Engineer: The target is a DNA starvation/stationary phase protection protein from Chengkuizengella.

Target sequence: MTDLRNGLNQLLANLNVMYTKLHNYHWFVTGEHFFELHKASEELYGEVATYIDEVAEKMLACKMVPAATMKEYLQLASIEEAKNGLSAGEMVQSVSNDLTKLIDDLKIGIELADQEKHICISNLLQDILCDFEMELWKLSAYSQKSI

Starting minibinder: GKTKEELYAEIYELLKELAKTNSFAARLYELLETQKSFGPEVIMRVFLRRFADKDPRAKKLLEEFEALQ

Structure prediction before any mutation:
Amino acid sequence: MTDLRNGLNQLLANLNVMYTKLHNYHWFVTGEHFFELHKASEELYGEVATYIDEVAEKMLACKMVPAATMKEYLQLASIEEAKNGLSAGEMVQSVSNDLTKLIDDLKIGIELADQEKHICISNLLQDILCDFEMELWKLSAYSQKSI
Amino acid sequence: GKTKEELYAEIYELLKELAKTNSFAARLYELLETQKSFGPEVIMRVFLRRFADKDPRAKKLLEEFEALQ
């Protein structure tokens, strides 16, 4: 199951990069919408932490070895680490861009898991997909009001 | 017959074309270009299977792709 393992390891890497990025935004966001964005980033990185653990454990249950070091995550990830000096609106756009990439990657992973009859992995990826689609909708609504 | 290299080139060009107007194909194209996560044959299979009932060219290429296996 080399192709599914590789896809899940990229997902795991992207989740870990996003986890750290969301902490960066949680700590450094400023401005009129501070309380909303401070809370929203914390809620999202809490969900991401749950998904990191669930992806890695389902990989192990299926005899696939998860990437488990920051060096591996940075090498595998397709999303970028946080940049300095972003405005609140730029932080929201950054997360929205990442979620868009992850949603498409999740759709690919779901199709591969279904083709290979990995029902529990497919179900997990579908749950993550639905949550990220809801988050992207919320961030899109916020962006219509922002800078 | 068509060689494996010729077939893969045709699949690549179709994906590149459809990526201009379809976000899922665009993501597959980006992943194929970077080769960071999924192997190229996995990307091609997912692409062809997703579009086989939407584009006759993808259906034909899928049949040829699977015949090489």

Analyst: All structures and outcomes here are computed predictions, not measurements.

Engineer: What does changing binder arginine 27 to leucine do?

Analyst: The starting design has no reliable pose, so Arg27 has no assignable contacts. The swap is expected to enhance affinity and is carried forward. Leu27, in the binder's second helix, rests against target Asp104, Lys107 and Ile108. It probably suits the nonpolar surface of Ile108 and the lysine's carbon chain, where arginine would bring like charges together.

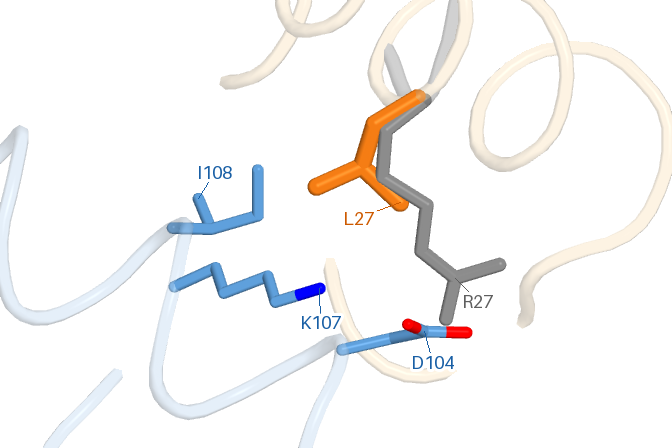
Arginine 27 to leucine near target Asp104, Lys107 and Ile108, with the old binder overlaid on the new pose, the old side chain gray, the new one orange and target residues blue. In every panel, a dashed line is a polar contact in that particular model; the description keeps to bonds found in a majority of the models.

Engineer: What about leucine 31 to tyrosine with leucine 68 to valine?

Analyst: Binder Leu31 touches target Ile108, while Leu68, in the binder's fourth helix, has no lasting contact. The pair is predicted to be beneficial, and both swaps stay. Tyr31 lies against target Asp104 and Ile108 and hydrogen-bonds to Asp105. Binder Ile43 gains target Ile108, while binder Val42 loses target Leu112. The tyrosine's ring and hydroxyl may suit this partly polar patch, but neither swap is tested alone.

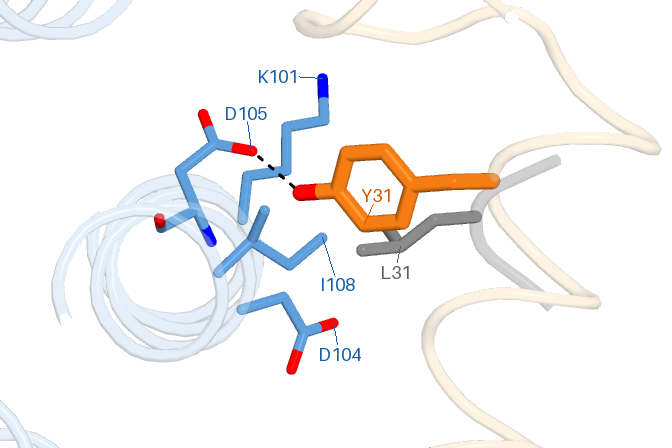
Leucine 31 to tyrosine beside target Lys101, Asp104, Asp105 and Ile108.

Engineer: And tyrosine 31 to glutamate with phenylalanine 38 to valine?

Analyst: Tyr31 has the contacts just described, and Phe38, in a binder loop, meets target Gly7, Asp105 and Ile108. By the model, this candidate is far less likely to bind than the best design so far. It has no dependable pose. Glutamate may repel the target's aspartates, and valine may leave the ring's space unfilled.

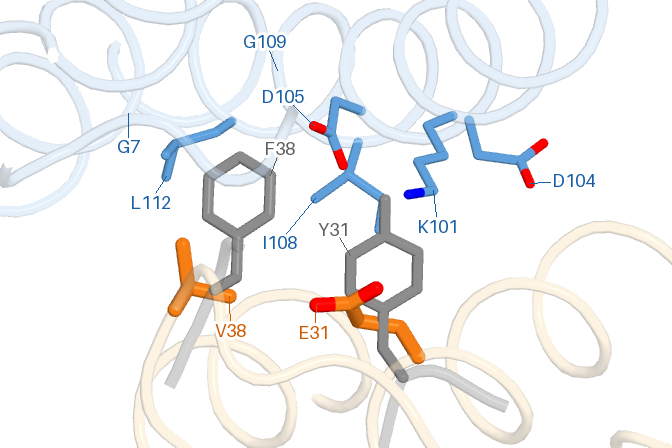
Tyrosine 31 to glutamate and phenylalanine 38 to valine, overlaid on the earlier pose near target Gly7, Asp104, Asp105 and Ile108.

Engineer: Suppose we combine tyrosine 31 to arginine, phenylalanine 38 to histidine, arginine 49 to asparagine and arginine 50 to asparagine?

Analyst: Both aromatics touch target Ile108. From the binder's third helix, Arg49 contacts target Gln115, and Arg50 forms a salt bridge with target Glu111. The set is computed to be strongly unfavorable. The binder cannot be placed reliably, possibly because nonpolar packing and a charge pair are disturbed together.

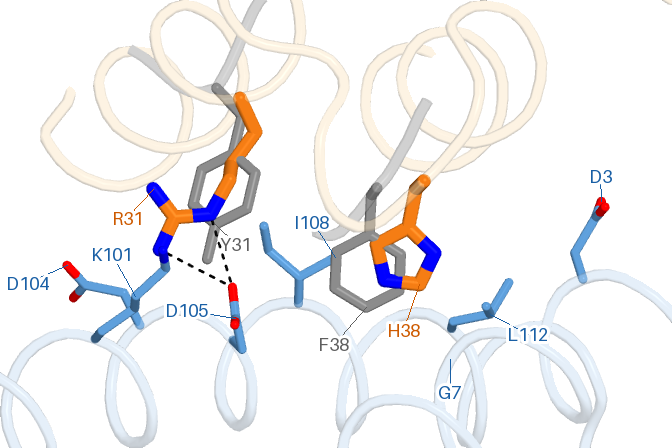
Tyrosine 31 to arginine and phenylalanine 38 to histidine near target Gly7, Asp104, Asp105 and Ile108.

Engineer: How does phenylalanine 24 to methionine with phenylalanine 38 to valine fare?

Analyst: Phe24, in the binder's second helix, leans on target Glu111, and binder Phe38 covers target Gly7, Asp105 and Ile108. The swaps are expected to reduce affinity sharply. No trustworthy pose emerges. Both replacements are hydrophobic, which suggests that size or shape also matters for at least one position.

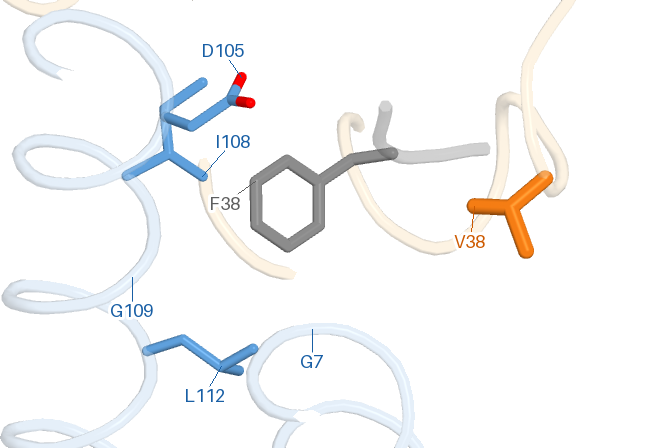
Phenylalanine 38 to valine, overlaid on the earlier pose near target Gly7, Asp105 and Ile108.

Engineer: What of arginine 45 to tyrosine with arginine 49 to serine?

Analyst: In the binder's third helix, Arg45 makes a salt bridge with target Asp3, and Arg49 touches target Gln115. This candidate is predicted to be deleterious. Both new residues contact Gln115, but the salt bridge goes, as does the backbone hydrogen bond from binder Val46 to Gln115. Binder Ser37 trades target Ser78 for Gln10, and binder Phe24 gains target Lys107. The losses apparently outweigh the gains.

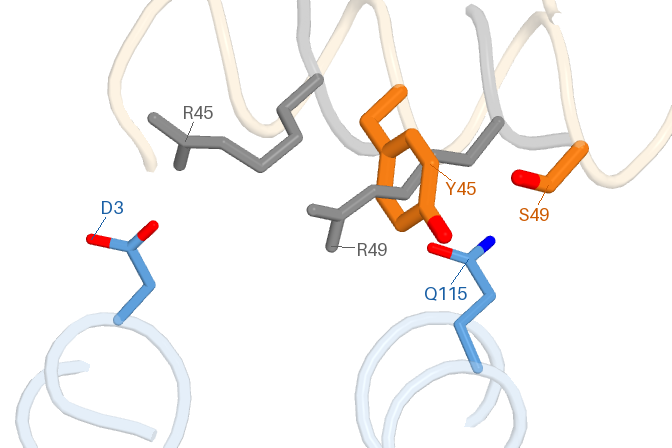
Arginine 45 to tyrosine and arginine 49 to serine with target Asp3 and Gln115.

Engineer: And arginine 50 to asparagine by itself?

Analyst: Binder Arg50 lies along target Glu111 and pairs with its charge. The swap is computed to be highly unfavorable. It is enough to leave the pose uncertain, probably because short, neutral asparagine offers neither the reach nor the charge for that salt bridge.

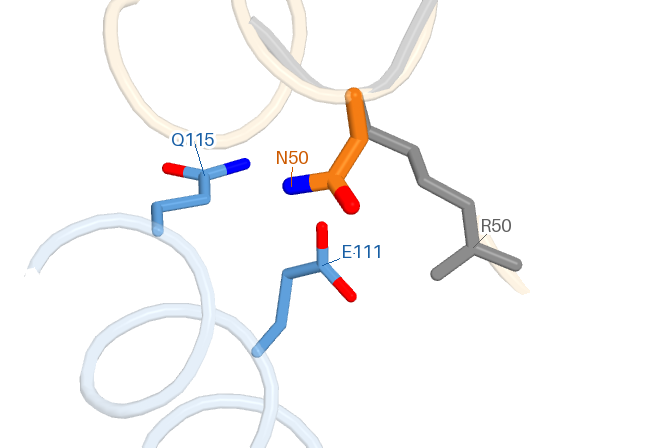
Arginine 50 to asparagine, overlaid on the earlier pose near target Glu111 and Gln115.

Engineer: What happens with phenylalanine 24 to tryptophan and phenylalanine 38 to methionine?

Analyst: Binder Phe24 meets target Glu111, while binder Phe38 meets target Gly7, Asp105 and Ile108. The model makes this candidate much less likely to bind. It finds no convincing placement. Tryptophan may be too bulky, or flexible methionine may be a poor substitute for a flat ring.

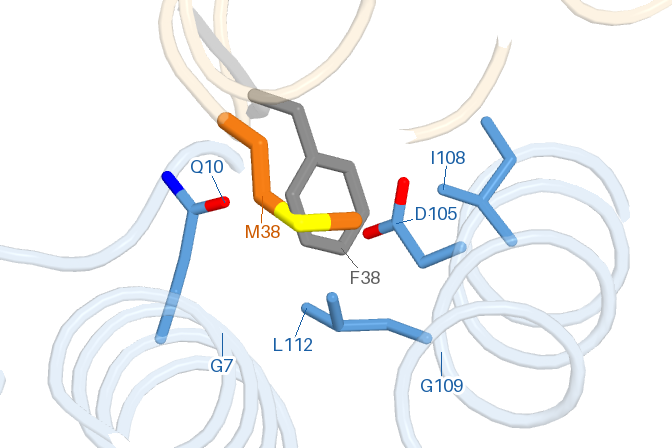
Phenylalanine 38 to methionine near target Gly7, Gln10, Asp105 and Ile108.

Engineer: How about leucine 7 to valine?

Analyst: Leu7 sits in the binder's first helix without a persistent target contact. The swap is expected to enhance affinity greatly and joins the best design so far. Val7 also stays off the target, and binder Ser37 loses its hydrogen bond to target Ser78. These contacts do not explain the gain.

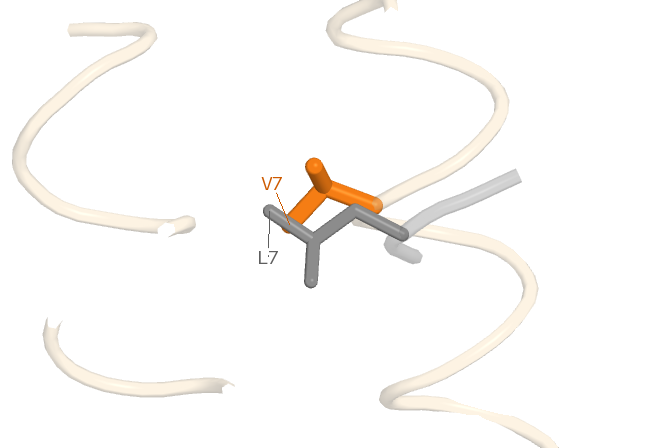
Leucine 7 to valine, with no target residue close enough to draw.

Engineer: What about valine 42 to asparagine with arginine 50 to serine?

Analyst: Val42, in the binder's third helix, touches target Asp3, and binder Arg50 pairs with target Glu111. The combination is predicted to be severely deleterious. The pose becomes unreliable, as it does with asparagine at position 50. That again suggests the salt bridge matters, though Asn42 may contribute.

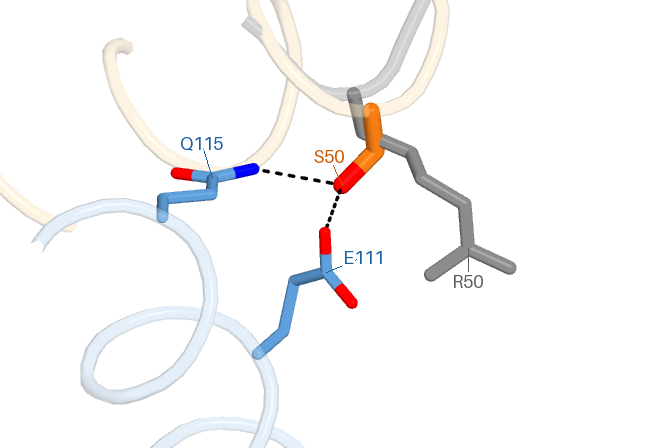
Arginine 50 to serine beside target Glu111 and Gln115.

Engineer: And serine 37 to glutamine with arginine 49 to phenylalanine?

Analyst: Ser37, in the binder loop, hydrogen-bonds to target Gln10 and Asp105, while binder Arg49 rests on target Gln115. These swaps are expected to reduce affinity substantially. Gln37 still touches both of the serine's partners but hydrogen-bonds to target Ser78 instead. Phe49 keeps the Gln115 contact, and binder Phe24 loses target Ile108. The longer glutamine may fit the original hydrogen bonds poorly, and removing a positive charge near an acidic surface may also cost something.

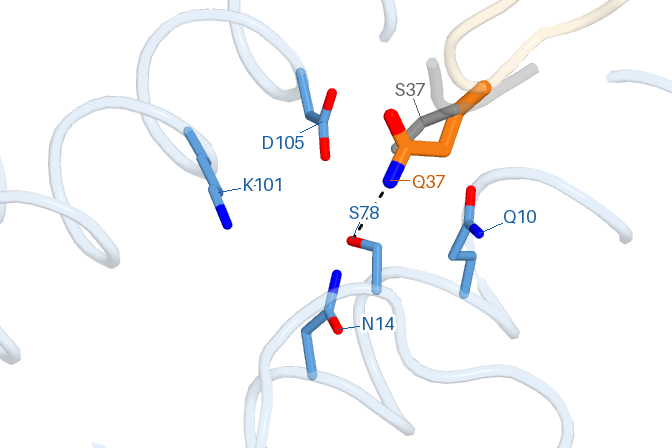
Serine 37 to glutamine near target Gln10, Ser78 and Asp105.

Engineer: What follows from phenylalanine 38 to tyrosine with valine 42 to serine?

Analyst: Binder Phe38 now contacts target Gly7, Asp105, Ile108 and Leu112, and binder Val42 contacts target Asp3. This pair is computed to be very unfavorable. No clear pose remains. Each swap adds a hydroxyl to a nonpolar position, which could be costly if it is buried without a partner.

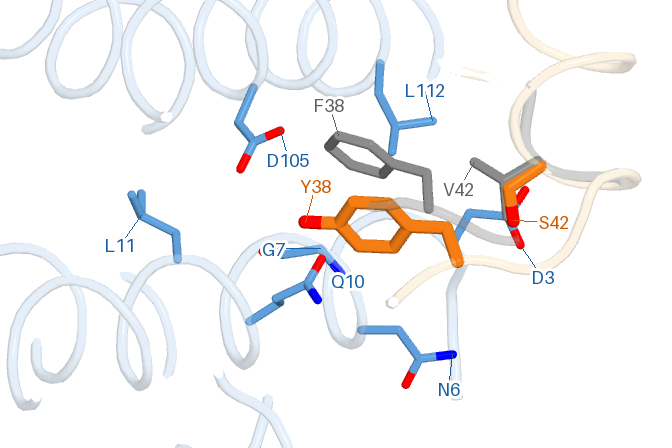
Phenylalanine 38 to tyrosine and valine 42 to serine, overlaid on the earlier pose near target Asp3, Gly7, Asp105 and Leu112.

Engineer: What does lysine 54 to aspartate do?

Analyst: Lys54, in the binder's third helix, has no stable target contact. The swap is predicted to be neutral and is not kept. Asp54 has none either, which probably explains why reversing the charge matters little.

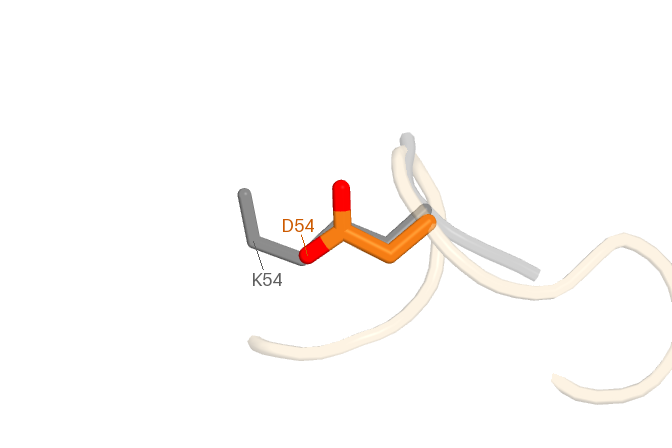
Lysine 54 to aspartate, with no target residue near enough to show.

Engineer: How about leucine 18 to phenylalanine, serine 23 to glutamate, tyrosine 31 to asparagine and lysine 36 to arginine?

Analyst: Of these binder residues, only Tyr31 steadily engages the target, touching Asp104, Asp105 and Ile108 and hydrogen-bonding to the side chain and backbone of Asp105. This candidate is more likely to bind, by the model, and all its swaps are kept. Asn31 retains only Ile108, the other new residues make no lasting contact, and binder Arg49 gains a salt bridge with target Glu116. That bridge may help offset the lost hydrogen bonds, but no single swap can take the credit.

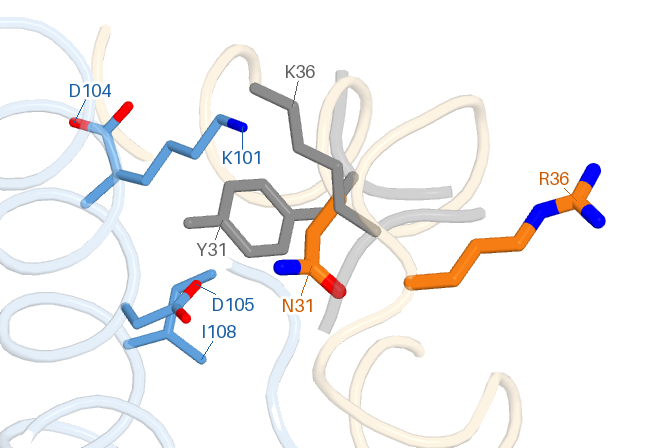
Tyrosine 31 to asparagine and lysine 36 to arginine with target Lys101, Asp104, Asp105 and Ile108.

Engineer: And phenylalanine 38 to arginine alone?

Analyst: In the best design so far, binder Phe38 sits against target Asp105 and Ile108. The swap is predicted to be strongly deleterious. The binder loses its defined placement. Despite the nearby aspartate, a flexible, charged side chain seems unable to replace the ring against Ile108.

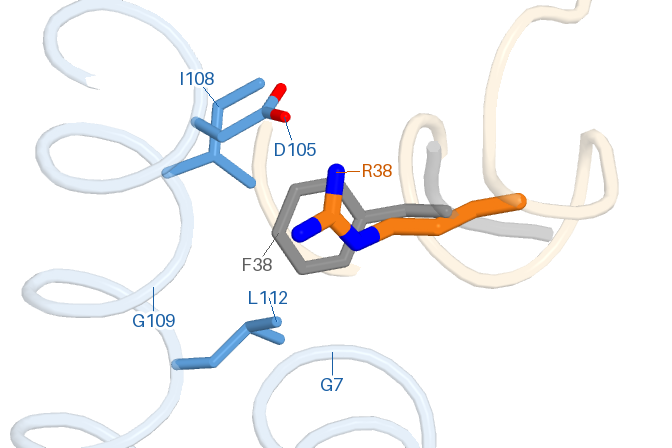
Phenylalanine 38 to arginine near target Gly7, Asp105, Ile108 and Leu112.

Engineer: What about leucine 27 to tyrosine, asparagine 31 to glutamine, glutamine 35 to arginine and phenylalanine 38 to leucine?

Analyst: Binder Leu27, Asn31 and Phe38 all touch target Ile108, while binder Gln35 only grazes target Lys101. The set is expected to reduce affinity markedly. There is no credible pose. Reshaping several side chains around Ile108 may spoil their joint fit, though the effects cannot be separated.

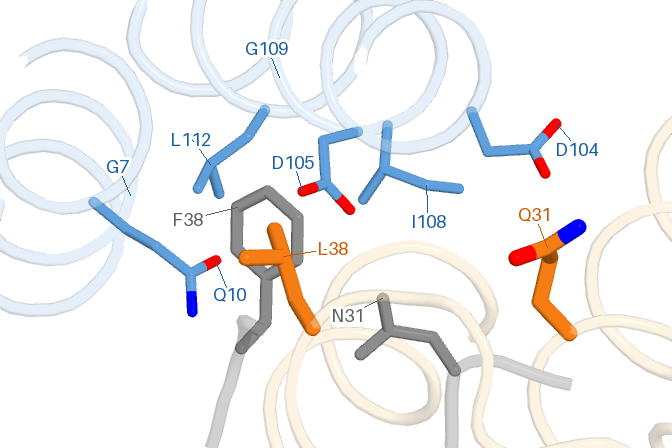
Phenylalanine 38 to leucine and asparagine 31 to glutamine near target Asp104, Asp105 and Ile108.

Engineer: How does valine 42 to leucine with arginine 45 to glutamate fare?

Analyst: Both binder residues meet target Asp3, Arg45 through a salt bridge. The candidate is far less likely to bind, according to the model. Leu42 keeps Asp3 and adds target Leu112, but Glu45 merely brushes target Gln115, and binder Arg49 loses its bridge to target Glu116. Losing these charge pairs and placing an acid near Asp3 probably outweighs the extra packing.

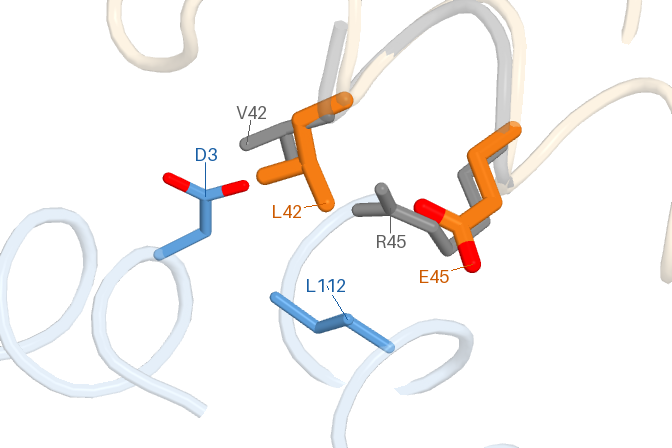
Valine 42 to leucine and arginine 45 to glutamate with target Asp3 and Leu112.

Engineer: And asparagine 31 to glutamine, phenylalanine 38 to aspartate, isoleucine 43 to alanine and valine 46 to glutamine?

Analyst: Binder Asn31, Phe38 and Ile43 gather around target Ile108. Binder Val46 touches target Glu111 and Leu112, and its backbone hydrogen-bonds to Gln115. The combination is computed to be heavily unfavorable. Its pose is unresolved, plausibly because much of the nonpolar surface is removed and Asp38 would face target Asp105.

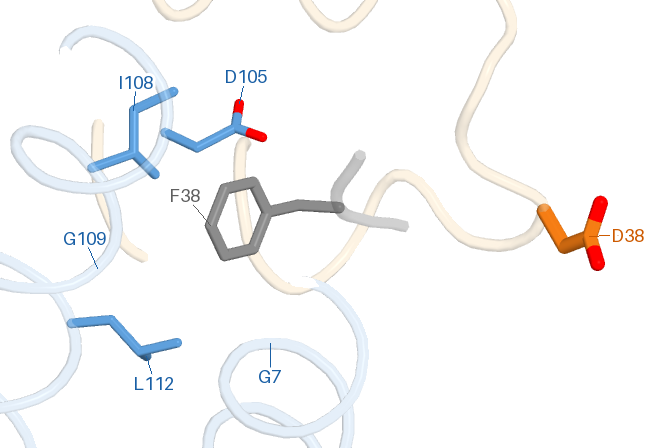
Phenylalanine 38 to aspartate, overlaid on the earlier pose near target Gly7, Asp105 and Ile108.

Engineer: Which design is best overall?

Analyst: It carries Val7, Phe18, Glu23, Leu27, Asn31, Arg36 and Val68, and by the model it is far more likely to bind than the start, with a confidently predicted interface.

Its sequence is: GKTKEEVYAEIYELLKEFAKTNEFAALLYENLETQRSFGPEVIMRVFLRRFADKDPRAKKLLEEFEAVQ

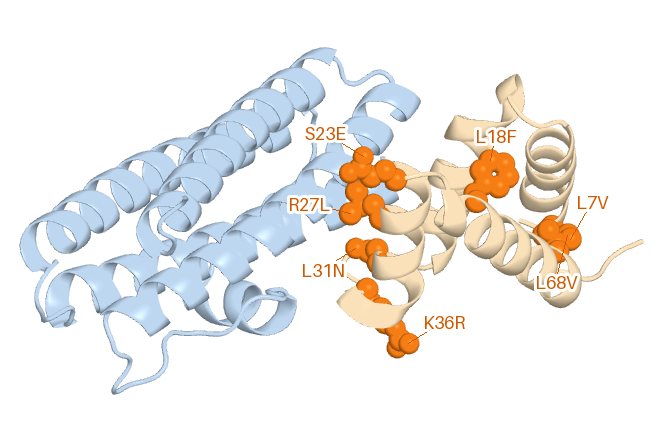
The whole final complex, with the target pale blue, the binder pale orange and side chains that differ from the start as orange spheres.

Engineer: So what does this target want from a binder?

Analyst: The predictions favor a largely nonpolar cluster around target Ile108, formed by binder Phe24, Leu27, Leu28, Phe38 and Ile43, with Val46 reaching target Leu112. Single swaps support leucine over arginine at 27 and phenylalanine over arginine at 38. Every candidate replacing Phe38 fares far worse, although most carry other swaps too. Position 31 accepts tyrosine or asparagine in the combinations kept.

Around that cluster, they favor binder arginines facing target acids: Arg50 with Glu111, Arg45 with Asp3 and Arg49 with Glu116, the evidence being cleanest for Arg50. Small binder Ser37 supplies a hydrogen bond to target Asp105, and binder Val42 rests against target Asp3. Positions outside the interface can matter too, as Val7 shows. The predictions argue against charging or shrinking the nonpolar cluster, putting acids opposite the target's acids, and removing the arginines that pair with them.